# Side-chain preferences of a minibinder against Nocardia EACC1

A tryptophan stands out from a helix of EACC1, the effector-associated constant component from Nocardia, presenting a broad aromatic ring among mostly charged neighbours. This surface was the target for a 63-residue minibinder. All structures and binding outcomes described here were computed, and none was measured.

Target sequence: MREQMEFTVVEVGADPERLSWDSDLLLAELRELDFDDIGRPTGGPASARTRAGDVTAVASIIAIVSSPAVTQAAIEVVKSWLTRRDHGVVRVKLDDDEIEIPVASTDEKRKLLAAFLARHRAPNHGKT

Starting binder sequence: SYDVEEALLRLADAPTAEELERLKREVLEHAESERQRRRAERYYDLNREYLERFGPRPPRAAQ

This is the structural model for those sequences.
């Protein structure tokens, strides 16, 4: 079963061009995984101005995945990438389900991520 | 022993040109496969372009 994964890098106060270049490194790391396909969506990076004049930069990566193991590996790549940057978040969408991955995790956020991964695994030990 | 996979990630996110060059040399010296060498060159090229355009990355949280 092929599913669509979308990774949306979000950084408040960031230059959109800088975020796009920085996210190219994330894309290169993700390309080492066995996705069926991965790349950028149509269109360029986007930004929005807040009431205080802050800019929120957004950069997206879209992938086609057919293996829960690749999904789990991708989440680990994202976590590692965020930890090394020490700011920003990545929203991961898998079909109609979405989770946000922050730089630092609490116990509550770790439980939410584990539940997300469990929802998207093939049935374990399921013999019919 | 030297962890080439971890060093590749550090290369991809190296904060300065000096660190980028050092990590590239270390990774290529310890690489065990052509796949690892190609990854090192790709990550080096991407991060070098970033650093040339935007300057050094901000320092990480204090040690």
């Amino acid at each position: 079963m092929r599913e669509q994964m979308e990774f949306t890098v979000v950084e408040v106060g960031a230059d959109p061009e800088r975020l796009s270049w920085d996210s190219d490194l994330l894309l290169a790391e993700l390309r080492e995984l066995d996705f069926d396909d991965i790349g950028r969506p149509t269109g360029g990076p986007a930004s929005a101005r807040t009431r205080a004049g802050d800019v929120t930069a957004v950069a997206s990566i879209i992938a086609i995945v057919s293996s829960p193991a690749v999904t789990q590996a991708a989440i680990e790549v994202v976590k590692s990438w965020l930890t090394r940057r020490d700011h920003g978040v990545v929203r991961v969408k898998l079909d109609d389900d979405e989770i946000e991955i922050p730089v630092a995790s609490t116990d509550e956020k770790r439980k939410l991520l584990a539940a997300f991964l469990a929802r998207h695994r093939a049935p374990n030990h399921g013999k019919t | 022993s030297y962890d080439v996979e971890e060093a590749l990630l550090r290369l991809a996110d190296a904060p300065t040109a000096e660190e980028l060059e050092r990590l590239k040399r270390e990774v290529l010296e310890h690489a065990e496969s052509e796949r690892q060498r190609r990854r090192a060159e790709r990550y080096y090229d991407l991060n070098r372009e970033y650093l040339e355009r935007f300057g050094p990355r901000p320092p990480r949280a204090a040690q």

In the starting model, binder helix 3 ran along the target helix bearing that tryptophan, W21. Binder Y50 and F54 lay against the ring, Y43 and L46 covered the middle of the site, and arginines gathered around target E32. Helix 1 touched target R84, while R57 in the binder's terminal loop paired with target D22. Each step mutated the working design, meaning the best binder up to that point.

## 1. Position 12

Mutating A to V at position 12 strengthened predicted binding. In helix 1, alanine had only grazed target L25 and E29, whereas valine rested against both, and binder N47 also gained contact with L25. The extra methyl groups probably filled a gap. This variant became the working design.

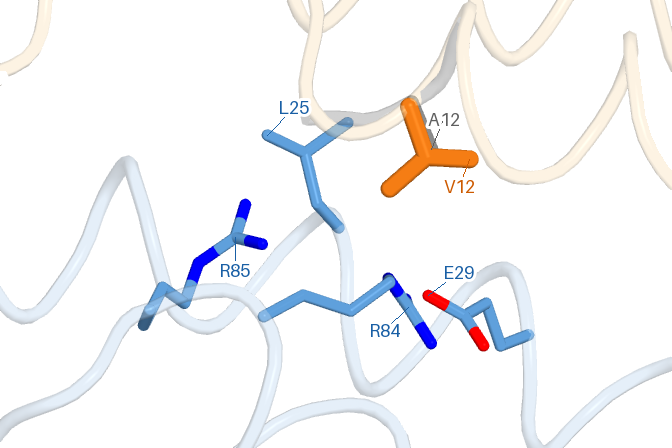
A to V at position 12 near target L25, E29, R84 and R85, with the old side chain gray, the new one orange and target residues blue. Each close-up shows one of several predicted models, with close polar atoms joined by dashes; the text follows the consensus of the predictions, so the two can differ.

## 2. Positions 39 and 53

With R to K at position 39 and R to H at position 53, the design ranked far worse. K39 still touched target E32 but lost the salt bridge, and H53 replaced a bridge to target E17 with a hydrogen bond. Binder D13 also lost its bridge to target R85. Weaker charge pairing plausibly explained the result.

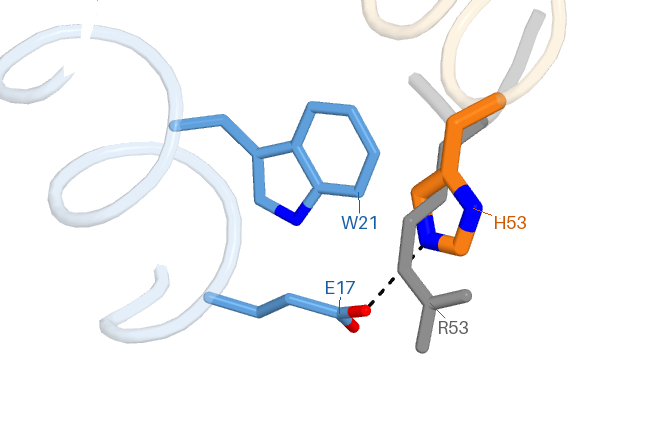
R to H at position 53, beside target E17 and W21.

## 3. Positions 35, 49, 53 and 54

This step combined R to S at position 35, E to R at 49, R to K at 53 and F to Y at 54, and came out far behind in the prediction. The original residues had engaged target E32 at one end of the site and E17, R18 and W21 at the other. The variant could not be placed reliably, leaving its contacts unknown.

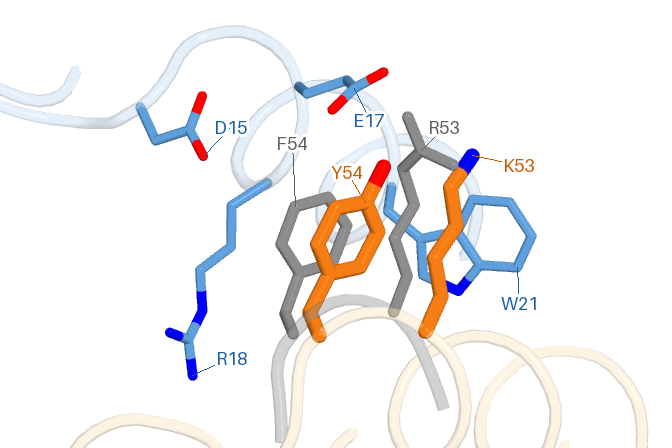
F to Y at position 54 and R to K at 53, near target E17, R18 and W21.

## 4. Positions 5, 12, 47 and 54

Predicted affinity decreased sharply with E to K at position 5, V to A at 12, N to F at 47 and F to Y at 54. No dependable pose emerged. Binder N47 had touched target L25, and F54 had lain against W21 and its neighbours, so larger side chains may have crowded these contacts.

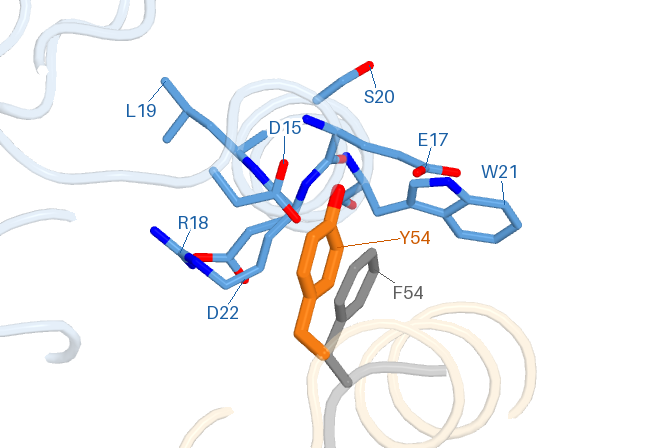
F to Y at position 54, overlaid on the earlier pose near target E17, R18 and W21.

## 5. Positions 42 and 60

Changing R to E at position 42 and R to H at position 60 increased predicted affinity, and both were kept. R42 had paired with target E32; E42 instead bridged to target R31 and touched A28, despite the like charge of E32 nearby. In the loop, a glancing contact with target T83 gave way to H60 lying against D86. Either change could have supplied the gain.

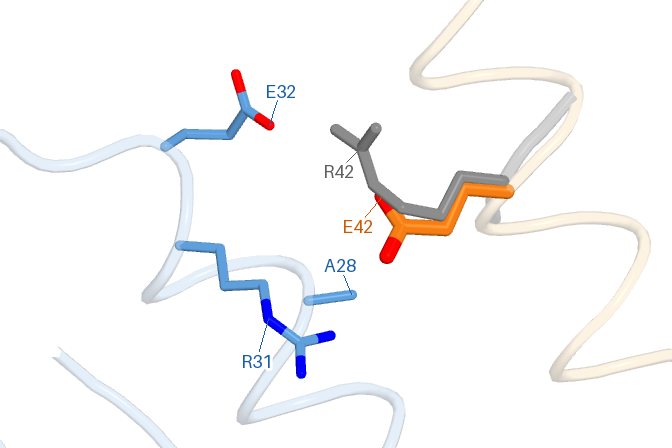
R to E at position 42, with target A28, R31 and E32.

## 6. Positions 54 and 57

After F to N at position 54 and R to N at position 57, predicted binding was much weaker. The new arrangement was uncertain, but small, neutral asparagine would be expected to replace neither the ring against target W21 nor the charge paired with target D22.

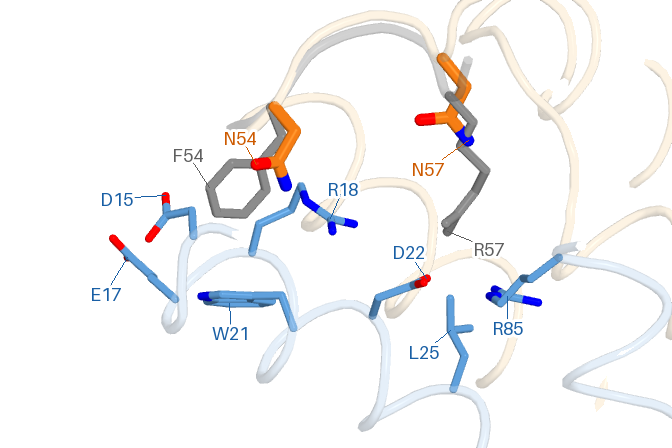
F to N at position 54 and R to N at 57, overlaid on the earlier pose near target W21 and D22.

## 7. Positions 9, 50, 57 and 63

A variant carrying L to E at position 9, Y to W at 50, R to N at 57 and Q to R at 63 ranked far worse and had no trustworthy pose. It removed the charge facing target D22 and altered the side chains against target R84 and W21. Any of these might have been responsible.

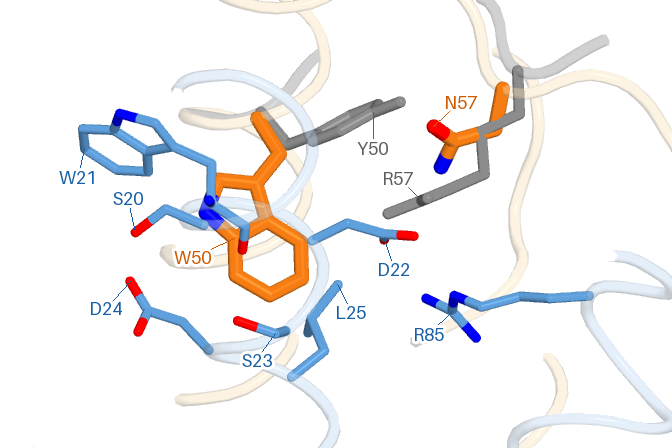
Y to W at position 50 and R to N at 57, overlaid on the earlier pose near target W21 and D22.

## 8. Positions 42, 53, 54 and 57

The mutations E to L at position 42, R to F at 53, F to L at 54 and R to H at 57 greatly decreased predicted affinity. The binding geometry was unresolved. Removing the partners of target R31, E17 and D22 probably cost more than added hydrophobic surface could repay.

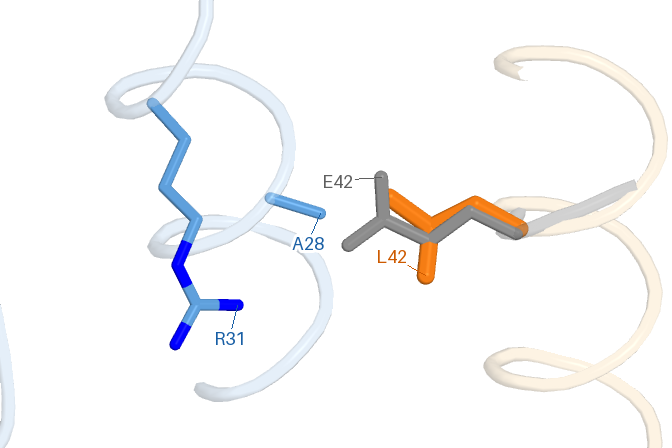
E to L at position 42, overlaid on the earlier pose beside target A28 and R31.

## 9. Positions 12, 13, 45 and 49

This step combined V to A at position 12, D to S at 13, D to R at 45 and E to R at 49, and came out ahead in the prediction. R49 stayed against target W21 and added a salt bridge to D24, a plausible source of the gain, although no mutation was isolated. Position 45 had no steady contact before or after.

A12 gave up valine's packing but kept a backbone hydrogen bond to target R85. S13 still touched target R84, without aspartate's bridges to R84 and R85. All four mutations entered the working design.

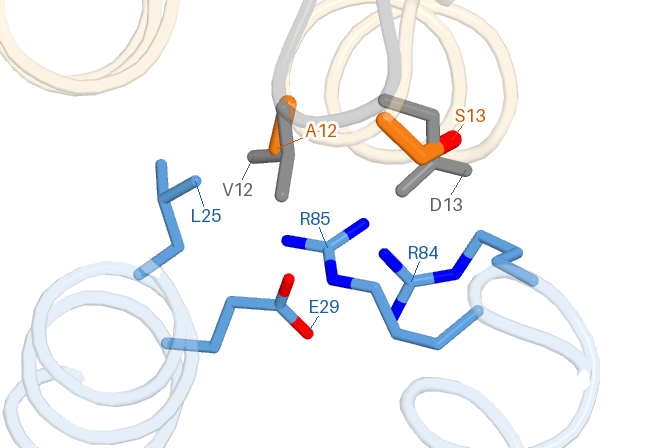
V to A at position 12 and D to S at 13, near target L25, E29, R84 and R85.

## 10. Positions 12, 35, 50 and 57

With A to W at position 12, R to H at 35, Y to K at 50 and R to E at 57, predicted binding was far weaker. No pose was reliable enough to interpret. Possible causes included excess bulk at position 12, loss of a ring beside target W21, and an acid facing target D22.

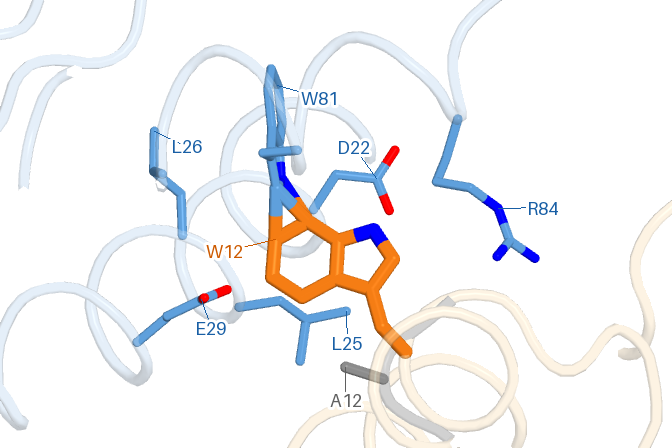
A to W at position 12, among target L25, E29, W81 and R84.

## 11. Position 43

On its own, Y to K at position 43 ranked far worse. Tyrosine had covered target A28 and E29, and without it the binder's placement became uncertain. Although lysine could in principle pair with E29, this spot appeared to need the ring's broad surface more than a complementary charge.

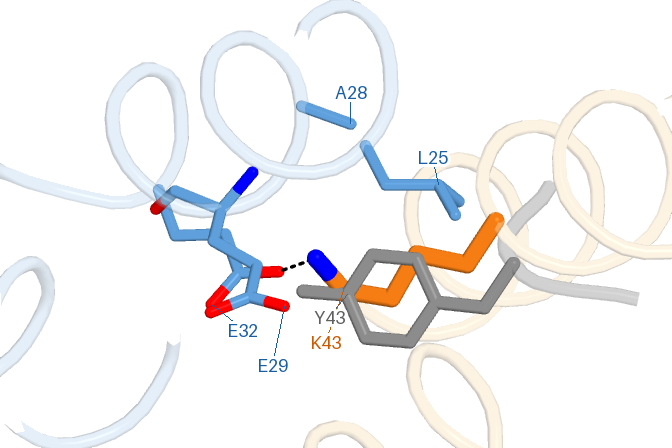
Y to K at position 43, facing target L25, A28, E29 and E32.

## 12. Positions 9, 12, 35 and 63

Together, L to F at position 9, A to L at 12, R to E at 35 and Q to T at 63 decreased predicted affinity steeply. The complex was poorly defined. Binder R35 had held both the side chain and backbone of target E32, which glutamate would probably repel; added bulk in helix 1 may also have interfered.

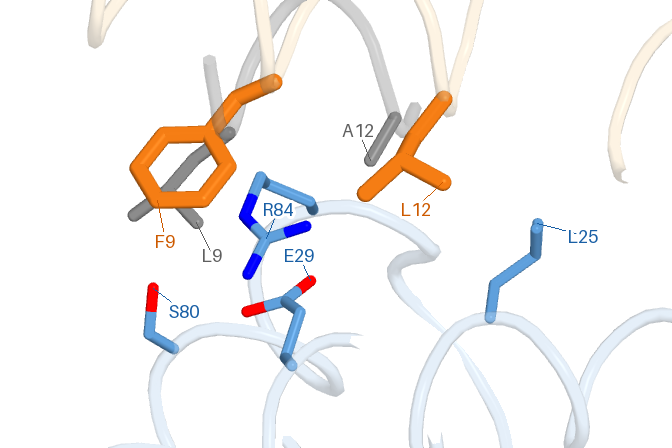
A to L at position 12 and L to F at 9, near target L25, E29 and R84.

## 13. Positions 13 and 50

Mutating S to Q at position 13 and Y to F at position 50 weakened predicted binding. Q13 stayed against target R84 and added a hydrogen bond to the backbone of R85, while F50 preserved the packing with target R18, W21 and D22. These contacts did not explain the decline.

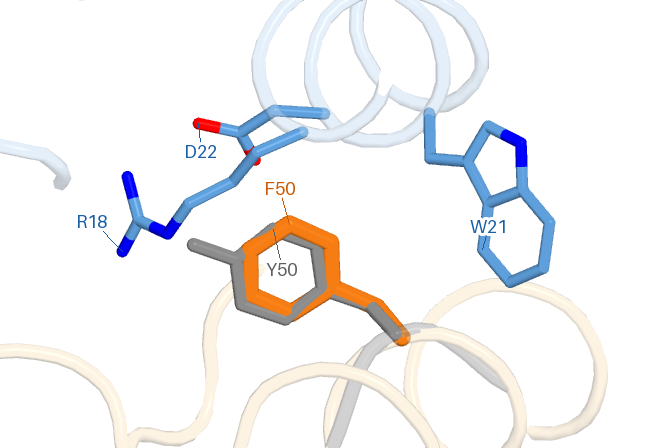
Y to F at position 50, beside target R18, W21 and D22.

## 14. Position 57

The single mutation R to E at position 57 came out far behind in the prediction, with no settled pose. Arginine had formed a salt bridge with target D22 while lying near the like-charged R85. Reversing the charge might have suited R85, so the result suggested that pairing with D22 mattered more.

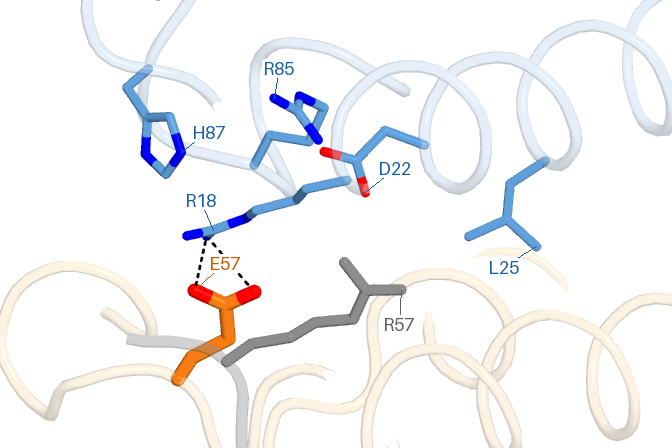
R to E at position 57, near target R18, D22 and R85.

## 15. Positions 38, 47, 49 and 63

A variant with R to E at position 38, N to D at 47, R to H at 49 and Q to L at 63 ranked far worse. E38 lost the salt bridge to target E32, and H49 kept contact with target W21 but not the bridge to D24. D47 scarcely reached target L25, and binder R35 lost its hydrogen bond to the E32 backbone. Reduced positive charge probably suited this acidic helix poorly.

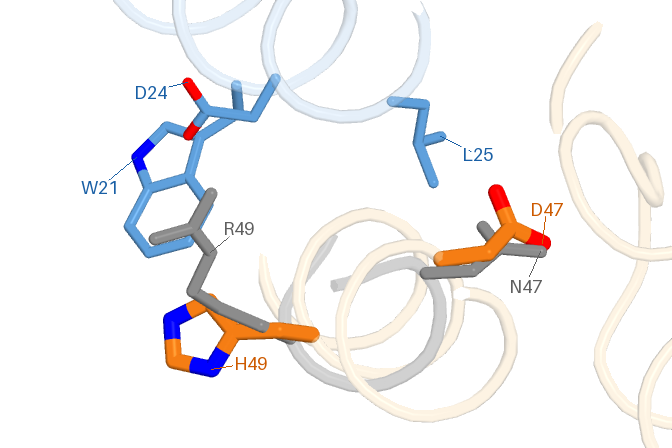
R to H at position 49 and N to D at 47, with target W21, D24 and L25.

## 16. Positions 38 and 46

Following R to Q at position 38 and L to E at position 46, predicted binding was much weaker. R38 had paired with target E32, and L46 had rested on target D24 and L25. No clear pose remained, but an acid so near D24 would probably be unfavorable, as would the lost charge pair.

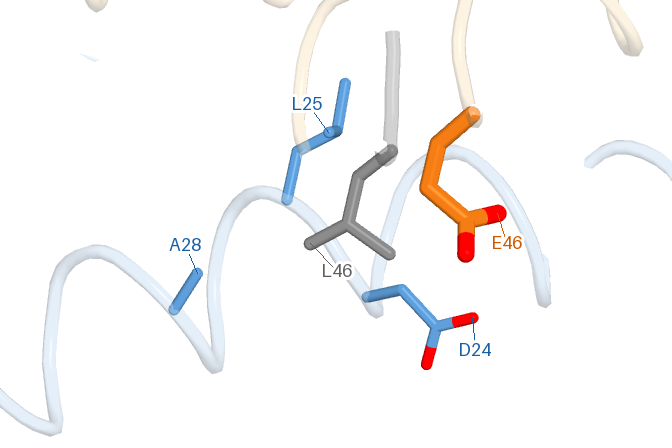
L to E at position 46, facing target D24, L25 and A28.

## 17. Positions 12, 35, 47 and 49

This step introduced A to S at position 12, R to M at 35, N to L at 47 and R to L at 49, and predicted affinity decreased greatly. The new contacts could not be established. Methionine and leucine cannot reproduce the arginines' salt bridges to target E32 and D24, which offered one explanation.

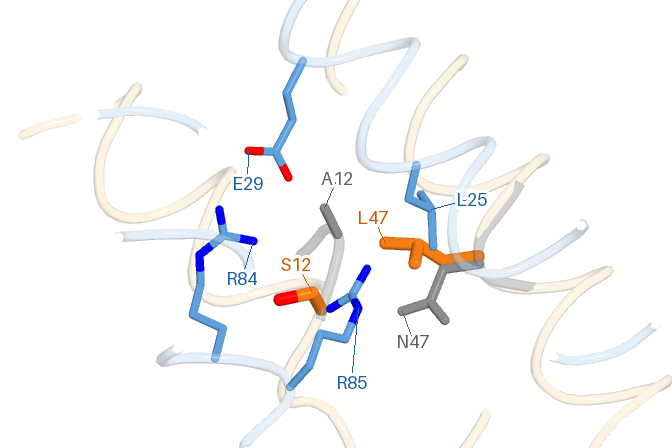
A to S at position 12 and N to L at 47, overlaid on the earlier pose near target L25, E29 and R85.

## 18. Positions 50, 54, 57 and 61

With Y to F at position 50, F to L at 54, R to H at 57 and A to L at 61, the design came out far behind in the prediction. Its placement was doubtful. Leucine may have covered target W21 less well than phenylalanine, and histidine, being mostly neutral, was probably a poor partner for target D22.

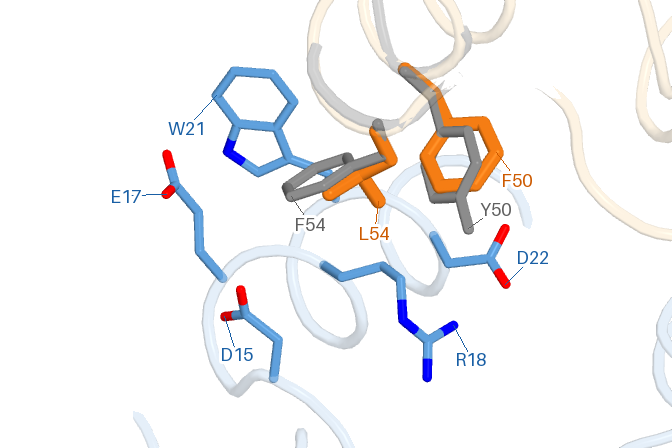
Y to F at position 50 and F to L at 54, overlaid on the earlier pose near target R18, W21 and D22.

## 19. Position 9

The mutation L to I at position 9 ranked worse. Isoleucine retained leucine's contact with target R84 and added one with E29, so the contacts did not account for the result. Its branching near the backbone may have suited helix 1 less well.

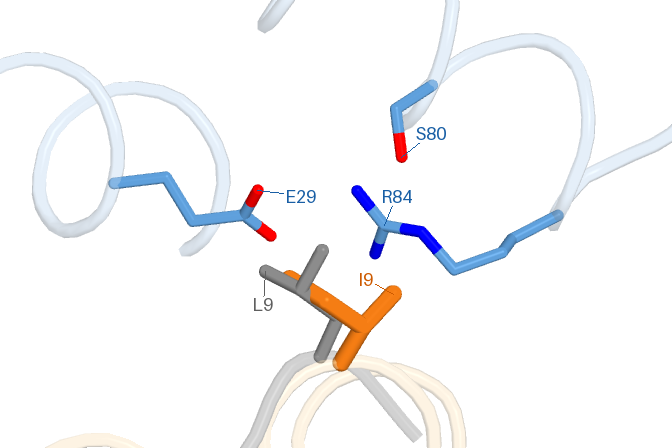
L to I at position 9, beside target E29, S80 and R84.

## The resulting design and the target's preferences

The best design came from step 9 and ranked far better than the start. It carried D to S at position 13, R to E at 42, D to R at 45, E to R at 49 and R to H at 60, with position 12 back at alanine. Its interface was predicted with confidence.

Final binder sequence: SYDVEEALLRLASAPTAEELERLKREVLEHAESERQRRRAEEYYRLNRRYLERFGPRPPHAAQ

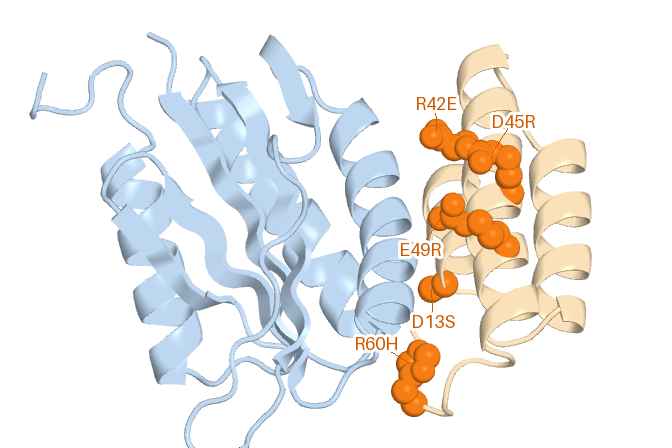
The final complex, with the target pale blue, the binder pale orange and side chains that differ from the start as orange spheres.

The predictions favored a binder helix with an uncharged packing surface: Y50 and F54 around target W21, L46 and N47 on target L25, and Y43 over target A28 and E29. Around these, they favored arginines facing the target's acids, with R53 at E17, R57 at D22, R49 at D24, and R35, R38 and R39 around E32. Single mutations supported Y43 and R57 most directly; the other assignments were inferred from contacts and combined changes. Near target R84, R85 and D86, the preferred design used leucine at position 9, small residues at 12 and 13, and histidine at 60.

The predictions argued against removing the aromatic rings, neutralizing or reversing those arginines, or placing acids at positions 46 and 47. Positive charge was not favored everywhere, since glutamate at position 42, near target R31, belonged to an improved variant. The favored binder matched charges locally while keeping W21, L25 and A28 of the target covered.